Side-chain swaps in a minibinder against HypA

The target was the hydrogenase maturation factor HypA from Cohaesibacter.

Target sequence: MHELSLCQSLIQLTERIANSYNASKVIGVTVEMGTAVAIEEDTFRFCFDAVANDTIADGSKLTIEWIRLKLQCQLCGNSYHPTSPVIPEPCPQCGSFDTKCLSGREFTVKHIEVEEKAKEIELH

Starting minibinder: VAAARDDGRRIIDFQGNPGAQYIFRLLLMFLMMVEEEEEGESEEEREERERILELFLDMIVSLLQ

The predicted pose of the binder on its target:
Amino acid sequence: MHELSLCQSLIQLTERIANSYNASKVIGVTVEMGTAVAIEEDTFRFCFDAVANDTIADGSKLTIEWIRLKLQCQLCGNSYHPTSPVIPEPCPQCGSFDTKCLSGREFTVKHIEVEEKAKEIELH
Amino acid sequence: VAAARDDGRRIIDFQGNPGAQYIFRLLLMFLMMVEEEEEGESEEEREERERILELFLDMIVSLLQ
């Protein structure tokens, strides 16, 4: 469910951007995805391909750059990578649960590669 | 023969545009909030959600240009 929604939004964004650049085709989409985002990779890739079908992004390459979850304890300042993005873990140094997320909850677009349409005048 | 562009390919880079990244993050927060609040979405709610999505998309496109 989350994967489908995000893919629909990602494809709509990609189409809107590609059209604003007068693209004929989307070659690839590169996203950054945090490991704490509740997205299963294979499901997301399947949804991406399905949603992209019959759009300007049909057949485009999806590249996912994963970003590890990293927390910083607000009591002692220790930074660490939890073993689970779902199960809360206390700071391994002091035991506090007062933590700030430094990374790993991102879902952002890094680049979109497009193929531009031929110039307005067809030659030959 | 007209001169060809560099393969006719262009990379639209969000990493040099923190405003566009910020608006995209707001869009994601909106989408997650909508999914948490209501499951049986009415037609009016769907239309409003789509309108808000379009506003976010318009802002991102504007910031990238």

All structures and binding effects described here came from computational prediction, not from measurement.

Mutant 1. With Arg10→Leu + Leu28→Met + Leu57→Ile, predicted target affinity was higher than for the starting design. On the binder's second strand, Leu10 gave up arginine's salt bridge to target Glu116 but kept the backbone hydrogen bond to Val114 and added packing against that residue, a plausible fit for a nonpolar side chain. In the first helix, Met28 kept target Phe107 but lost Leu6, while Ile57 in the second helix kept leucine's partners. No swap could be credited alone, and all three entered the parent sequence, the design on which later mutants were built.

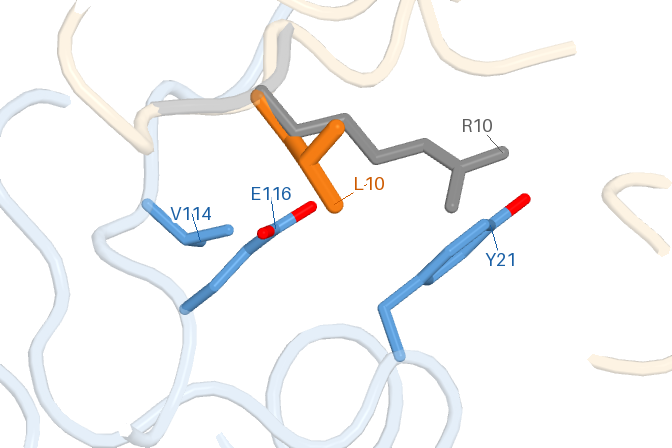
Arg10→Leu beside target Tyr21, Val114 and Glu116, with the old side chain gray, the new one orange and target residues blue. These views use one predicted model apiece and draw its polar contacts as dashes; the description keeps to bonds found in a majority of the models.

Mutant 2. Glu35→Ala did not appreciably move predicted binding. Glu35, in the binder's first helix, had hydrogen-bonded to target His2 and rested against His2 and Ser5, whereas alanine only grazed His2. These polar contacts seemed to add little, perhaps because water could replace them. The parent sequence was kept.

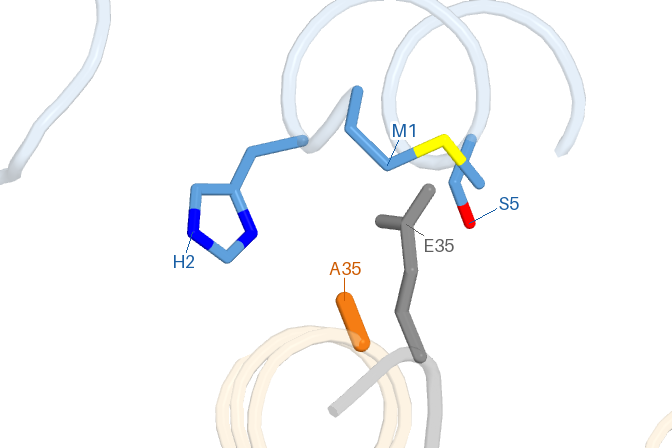
Glu35→Ala with target Met1, His2 and Ser5.

Mutant 3. After Asp7→Gly, modelled binding appeared unchanged. Neither residue made lasting contact with the target from this binder loop, and the loss of packing between binder Ala2 and target Tyr21 had no evident cost. The swap was not adopted.

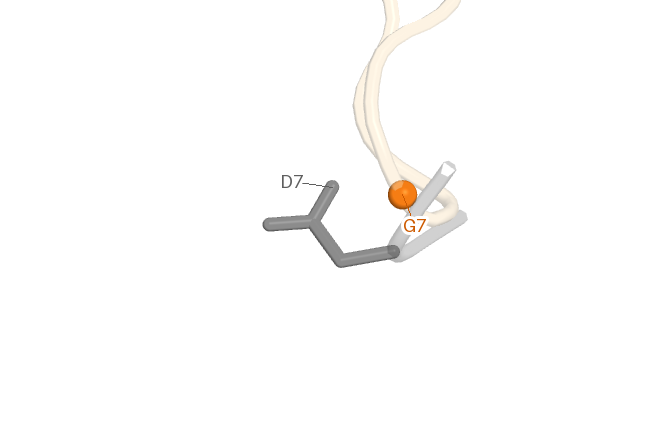
Asp7→Gly, with no target residue near enough to draw.

Mutant 4. For Ile12→Arg + Asp58→Glu, predicted affinity was far lower than for the parent sequence. Ile12, on the binder's second strand, had nestled against target Ile17, Tyr21 and Val114, and Asp58, in the second helix, had formed a salt bridge with target Arg16. The mutant could not be placed reliably on the target, so its contacts were unknown. Putting a charge into a hydrophobic patch seemed a likelier cause than lengthening an acid, but the swaps were not separated. Both were dropped.

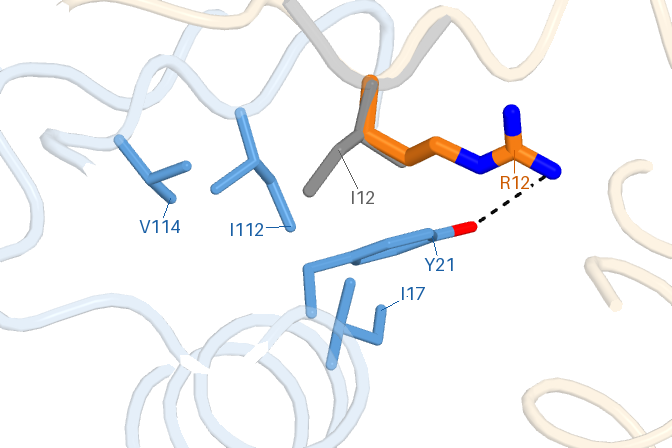
Ile12→Arg with target Ile17, Tyr21, Ile112 and Val114.

Mutant 5. Gln21→Tyr impaired predicted binding. Glutamine, in the binder's first helix, had only brushed target Val109. Tyrosine hydrogen-bonded to target Glu32 and leaned on Thr108, and binder Leu53 picked up target Gln12, but binder Phe24 lost target Phe107. The bulky ring may have won its contacts at the expense of more valuable hydrophobic packing nearby. Gln21 stayed.

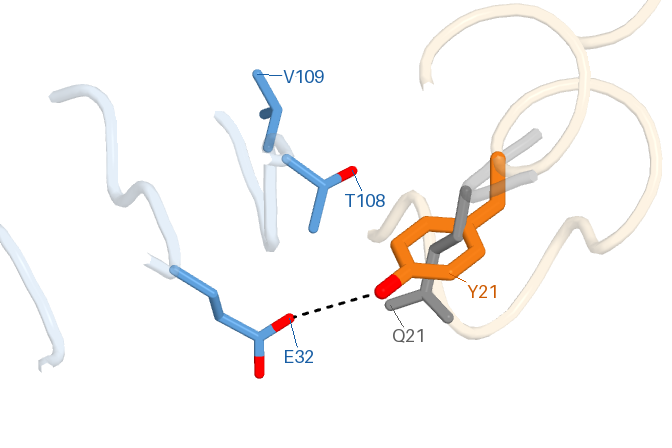
Gln21→Tyr with target Glu32, Thr108 and Val109.

Mutant 6. Following Asp13→Gln + Phe14→Glu, computed binding was sharply reduced, and no dependable bound structure emerged. Binder Asp13 had been only lightly in touch with target Lys110 and His111. Phe14, in the loop just past the strand, had lain against target Ile17, Val109, Lys110 and Ile112, with a backbone hydrogen bond to Lys110. A carboxylate would be poorly suited to this largely nonpolar site, although Gln13 could have contributed. Neither swap was kept.

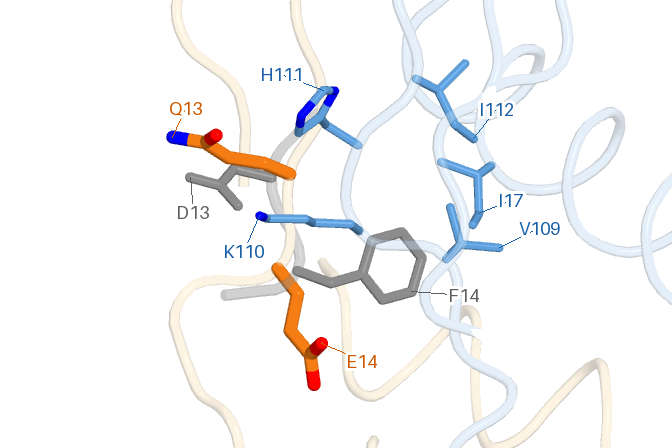
Asp13→Gln + Phe14→Glu with target Ile17, Val109, Lys110, His111 and Ile112.

Mutant 7. The Leu27→Phe variant had a predicted affinity similar to that of the parent sequence. Leucine, in the binder's first helix, had no persistent partner on the target. The larger ring reached target Ser9, as did binder Leu31, but a small polar residue probably offered little hydrophobic surface to bury. Leu27 remained.

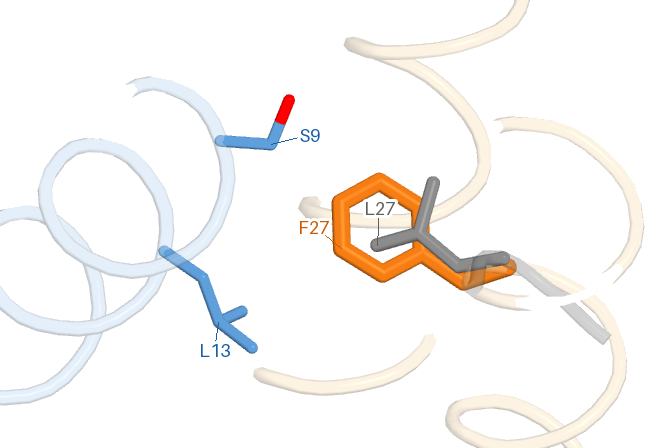
Leu27→Phe with target Ser9 and Leu13.

Mutant 8. Ile60→Gln + Leu64→Tyr weakened modelled binding. These positions in the binder's second helix still met target Leu13 and Ile17, respectively, but the backbone hydrogen bond from position 64 to target Tyr21 disappeared. The binder's first helix also changed partners: Phe24 lost target Thr108 and Val109, Met28 traded Phe107 for Leu6, and Leu31 gained Ser5. A polar amide against leucine, or a large ring against isoleucine, may have unsettled both helices. The pair was set aside.

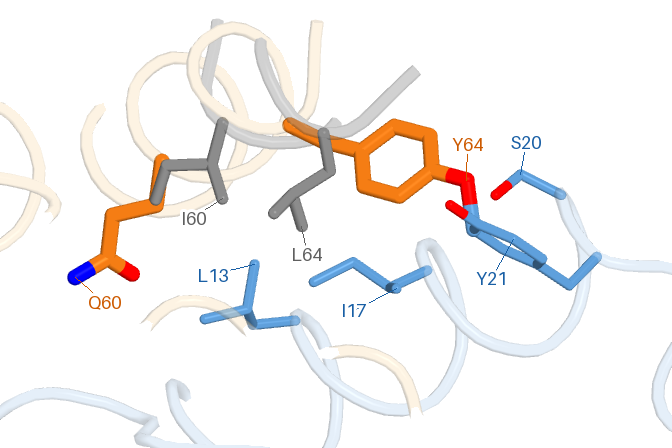
Ile60→Gln + Leu64→Tyr with target Leu13, Ile17, Ser20 and Tyr21.

Mutant 9. After Leu31→Ile, predicted binding improved. Leucine had contacted target Leu6, and isoleucine contacted both Ser5 and Leu6. Along the same binder helix, Met28 regained target Leu6 and Met32 reached target His2. Moving the side chain's branch closer to the backbone may have let this helix sit more snugly against the target's N-terminal helix. Ile31 joined the parent sequence.

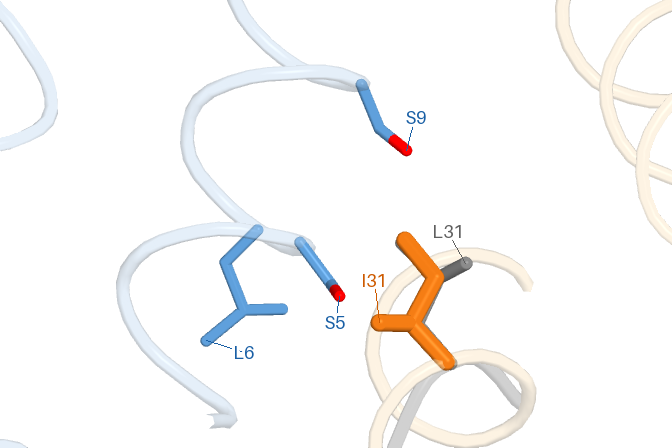
Leu31→Ile with target Ser5, Leu6 and Ser9.

Mutant 10. With Gln21→Asn + Glu35→Ala, computed affinity was lower than for the parent sequence. Asn21 merely skimmed target Thr108 and Val109, and Ala35 stayed against target His2 without glutamate's hydrogen bonds to His2 and Ser5. Binder Arg9 also lost target Ile27, and Met28 lost Leu6. The earlier neutral result for Ala35 cast suspicion on Asn21, but Glu35 had since gained hydrogen bonds and might have mattered more. Neither swap went forward.

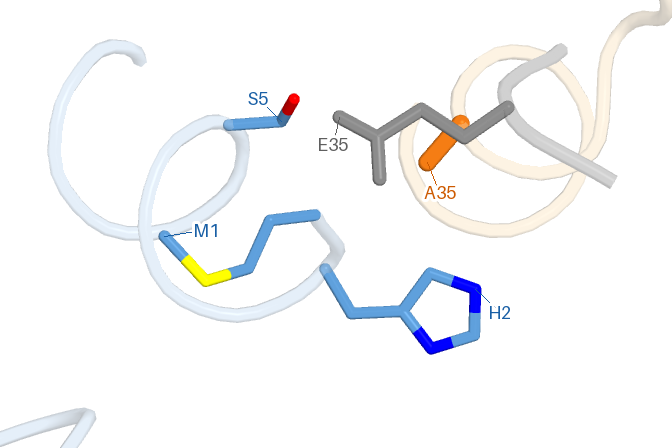
Glu35→Ala with target Met1, His2 and Ser5.

Mutant 11. Phe14→Val + Glu35→Tyr hurt predicted binding. Valine kept target Val109 and the backbone hydrogen bond to Lys110 but no longer reached Ile17 or Ile112. Tyr35 lay against target Ser5 without glutamate's hydrogen bonds. Binder Gln15 gained hydrogen bonds to target Glu32 and Lys110, while Phe24, Met28 and Ile31 in the first helix lost some packing. An underfilled site at position 14 was a plausible cause, though not an isolated one. The parent sequence stood.

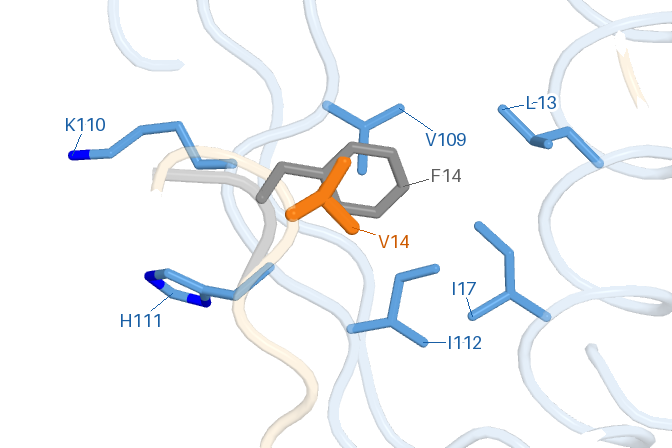
Phe14→Val with target Leu13, Ile17, Val109, Lys110, His111 and Ile112.

Mutant 12. Following Asp6→Glu, modelled binding looked about the same. The swap preserved the charge at a binder loop position where neither side chain engaged the target consistently. It was not retained.

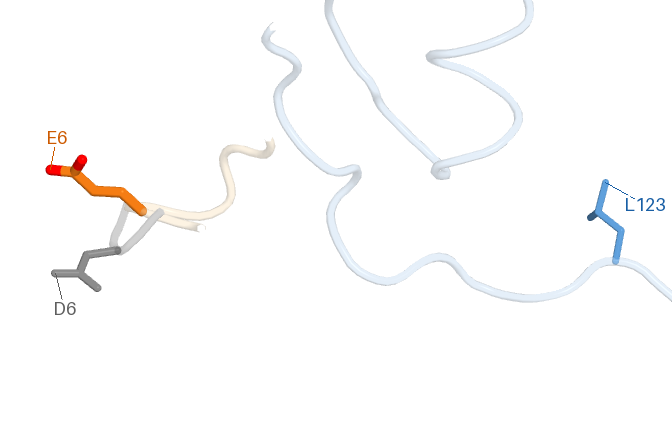
Asp6→Glu with target Leu123.

Mutant 13. For Arg9→Leu + Leu53→Asp + Ile57→Val, predicted affinity fell below that of the parent sequence. On the binder's strand, Leu9 still touched target Ile27 and Glu113 but could not form arginine's salt bridge to Glu113. In the second helix, Asp53 replaced a glancing contact with target Ser9 by a hydrogen bond, and the smaller Val57 kept target Gln12, Leu13 and Arg16. The lost charge pair, the cost of taking aspartate out of water, or looser packing could each have been responsible. All three swaps were discarded.

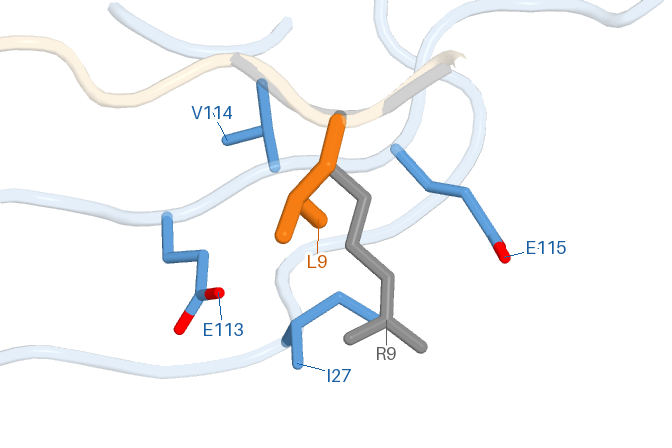
Arg9→Leu with target Ile27, Glu113, Val114 and Glu115.

Mutant 14. Leu27→Phe, now in the presence of Ile31, left predicted binding essentially where it was. The ring reached target Ser9 and Leu13, which leucine had not, and binder Glu35 gained target Met1, but Met28 lost Leu6. Gains and losses may have cancelled, and Leu27 again stayed.

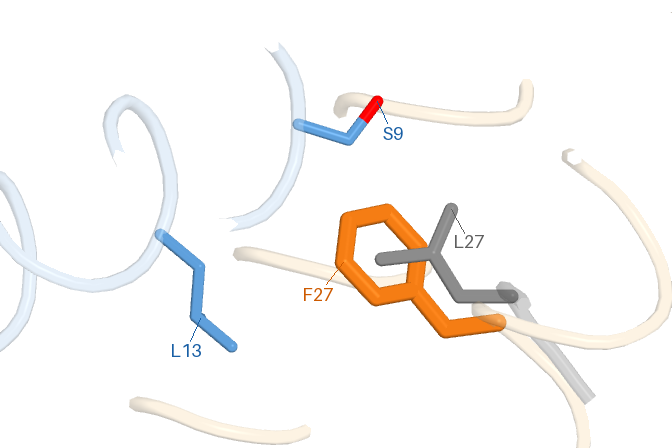
Leu27→Phe with target Ser9 and Leu13.

Mutant 15. After Ile12→Met, computed binding was greatly reduced. Methionine kept target Ile17, Tyr21 and Val114 and the backbone hydrogen bond to Ile112, and even added packing against Ile112. The only loss was a hydrogen bond between binder Gln65 and target Ser20, so the contacts did not explain the size of the drop. Methionine, like the arginine tried earlier, is long and flexible, which suggested that this strand position needed isoleucine's compact, β-branched shape. Ile12 was kept.

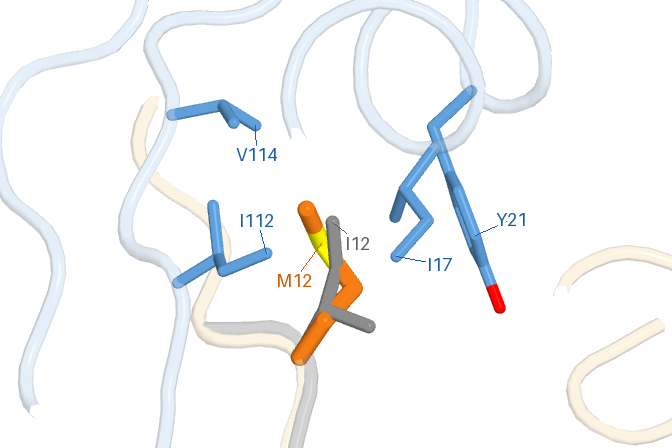
Ile12→Met with target Ile17, Tyr21, Ile112 and Val114.

Mutant 16. The Met28→Tyr variant had higher predicted affinity than the parent sequence. Tyrosine preserved methionine's contacts with target Leu6 and Phe107 and extended to Val37, while binder Glu35 gained target Met1. A broad, rigid ring probably covered this hydrophobic patch better than a flexible chain did. Tyr28 was carried forward.

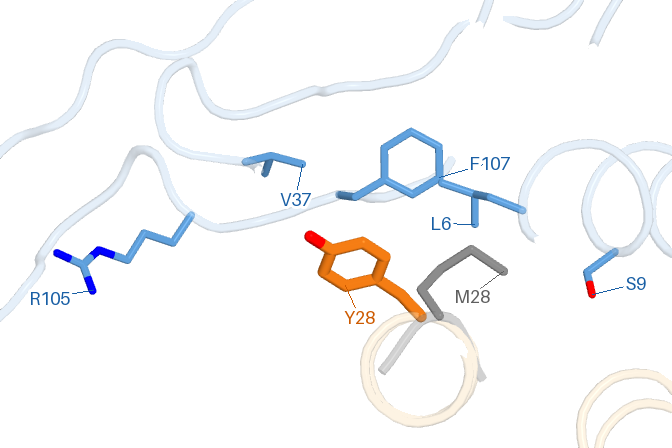
Met28→Tyr with target Leu6, Ser9, Val37, Arg105 and Phe107.

Mutant 17. Glu37→Arg + Leu53→Ile strengthened predicted binding. Binder loop position 37 stayed clear of the target with either charge. Ile53 lightly touched target Ser9 and Gln12, where leucine had grazed only Ser9, and binder Glu35 shifted its packing from target Met1 to Ser5. These small changes did not explain the gain, although the charge reversal might have suited the acidic target or eased repulsion within the binder's glutamate-rich stretch. Both swaps were adopted.

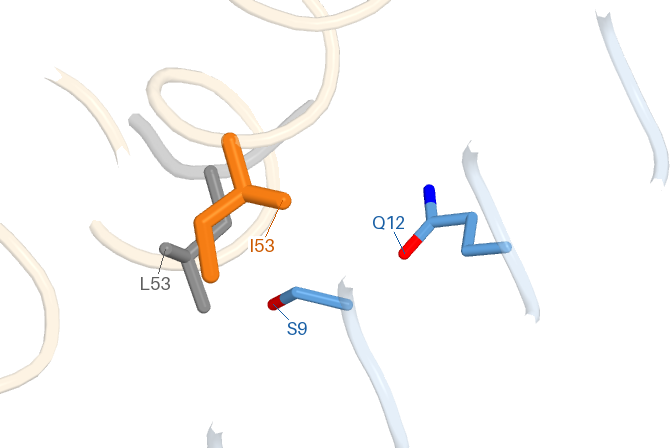
Leu53→Ile with target Ser9 and Gln12.

Mutant 17 was the best design overall, with a confidently modelled interface and far better predicted binding than the start. Its net changes were Arg10→Leu + Leu28→Tyr + Leu31→Ile + Glu37→Arg + Leu53→Ile + Leu57→Ile.

Final minibinder: VAAARDDGRLIIDFQGNPGAQYIFRLLYMFIMMVEEREEGESEEEREERERIIELFIDMIVSLLQ

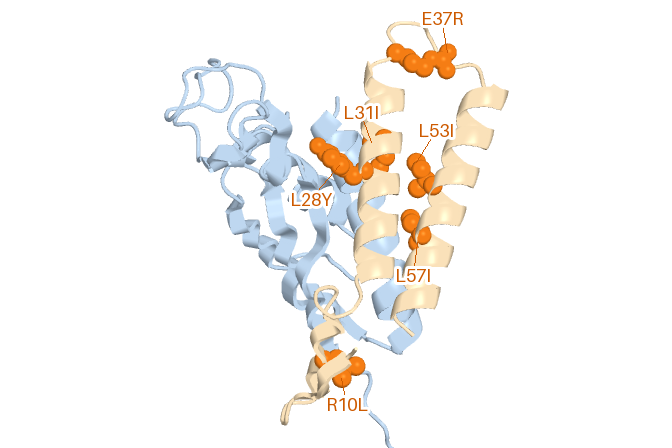
The final complex, with the target pale blue, the binder pale orange and side chains that differ from the start as orange spheres.

Taken together, the predictions favored a binder strand paired through its backbone with the target between Lys110 and Glu116, with nonpolar side chains covering target Ile17, Tyr21, Ile112 and Val114. Isoleucine at binder position 12 was the clearest requirement, since even methionine was heavily penalized. Phenylalanine at 14 and leucine at 10 also suited this surface, though neither was tested by a lone swap.

In the binder's first helix, the models preferred tyrosine at 28 against target Leu6 and Phe107, and isoleucine at 31 against Ser5 and Leu6, while Phe24 spanned Leu13 and Phe107 to Val109. In the second, aliphatic residues at 57, 60 and 64 lay along target Leu13 and Ile17. The favored design also kept binder Arg9 paired with target Glu113, and Glu54 and Asp58 with target Arg16.

The predictions argued against tyrosine at binder position 21 and, from combined swaps only, against charge at 12 or 14, a small residue at 14, and more polar residues at 60 and 64. The swaps at loop positions 6 and 7, and extra bulk at 27, offered no predicted gain. New contacts alone were a poor guide, and what the models appeared to reward was a close fit that preserved the surrounding hydrophobic packing.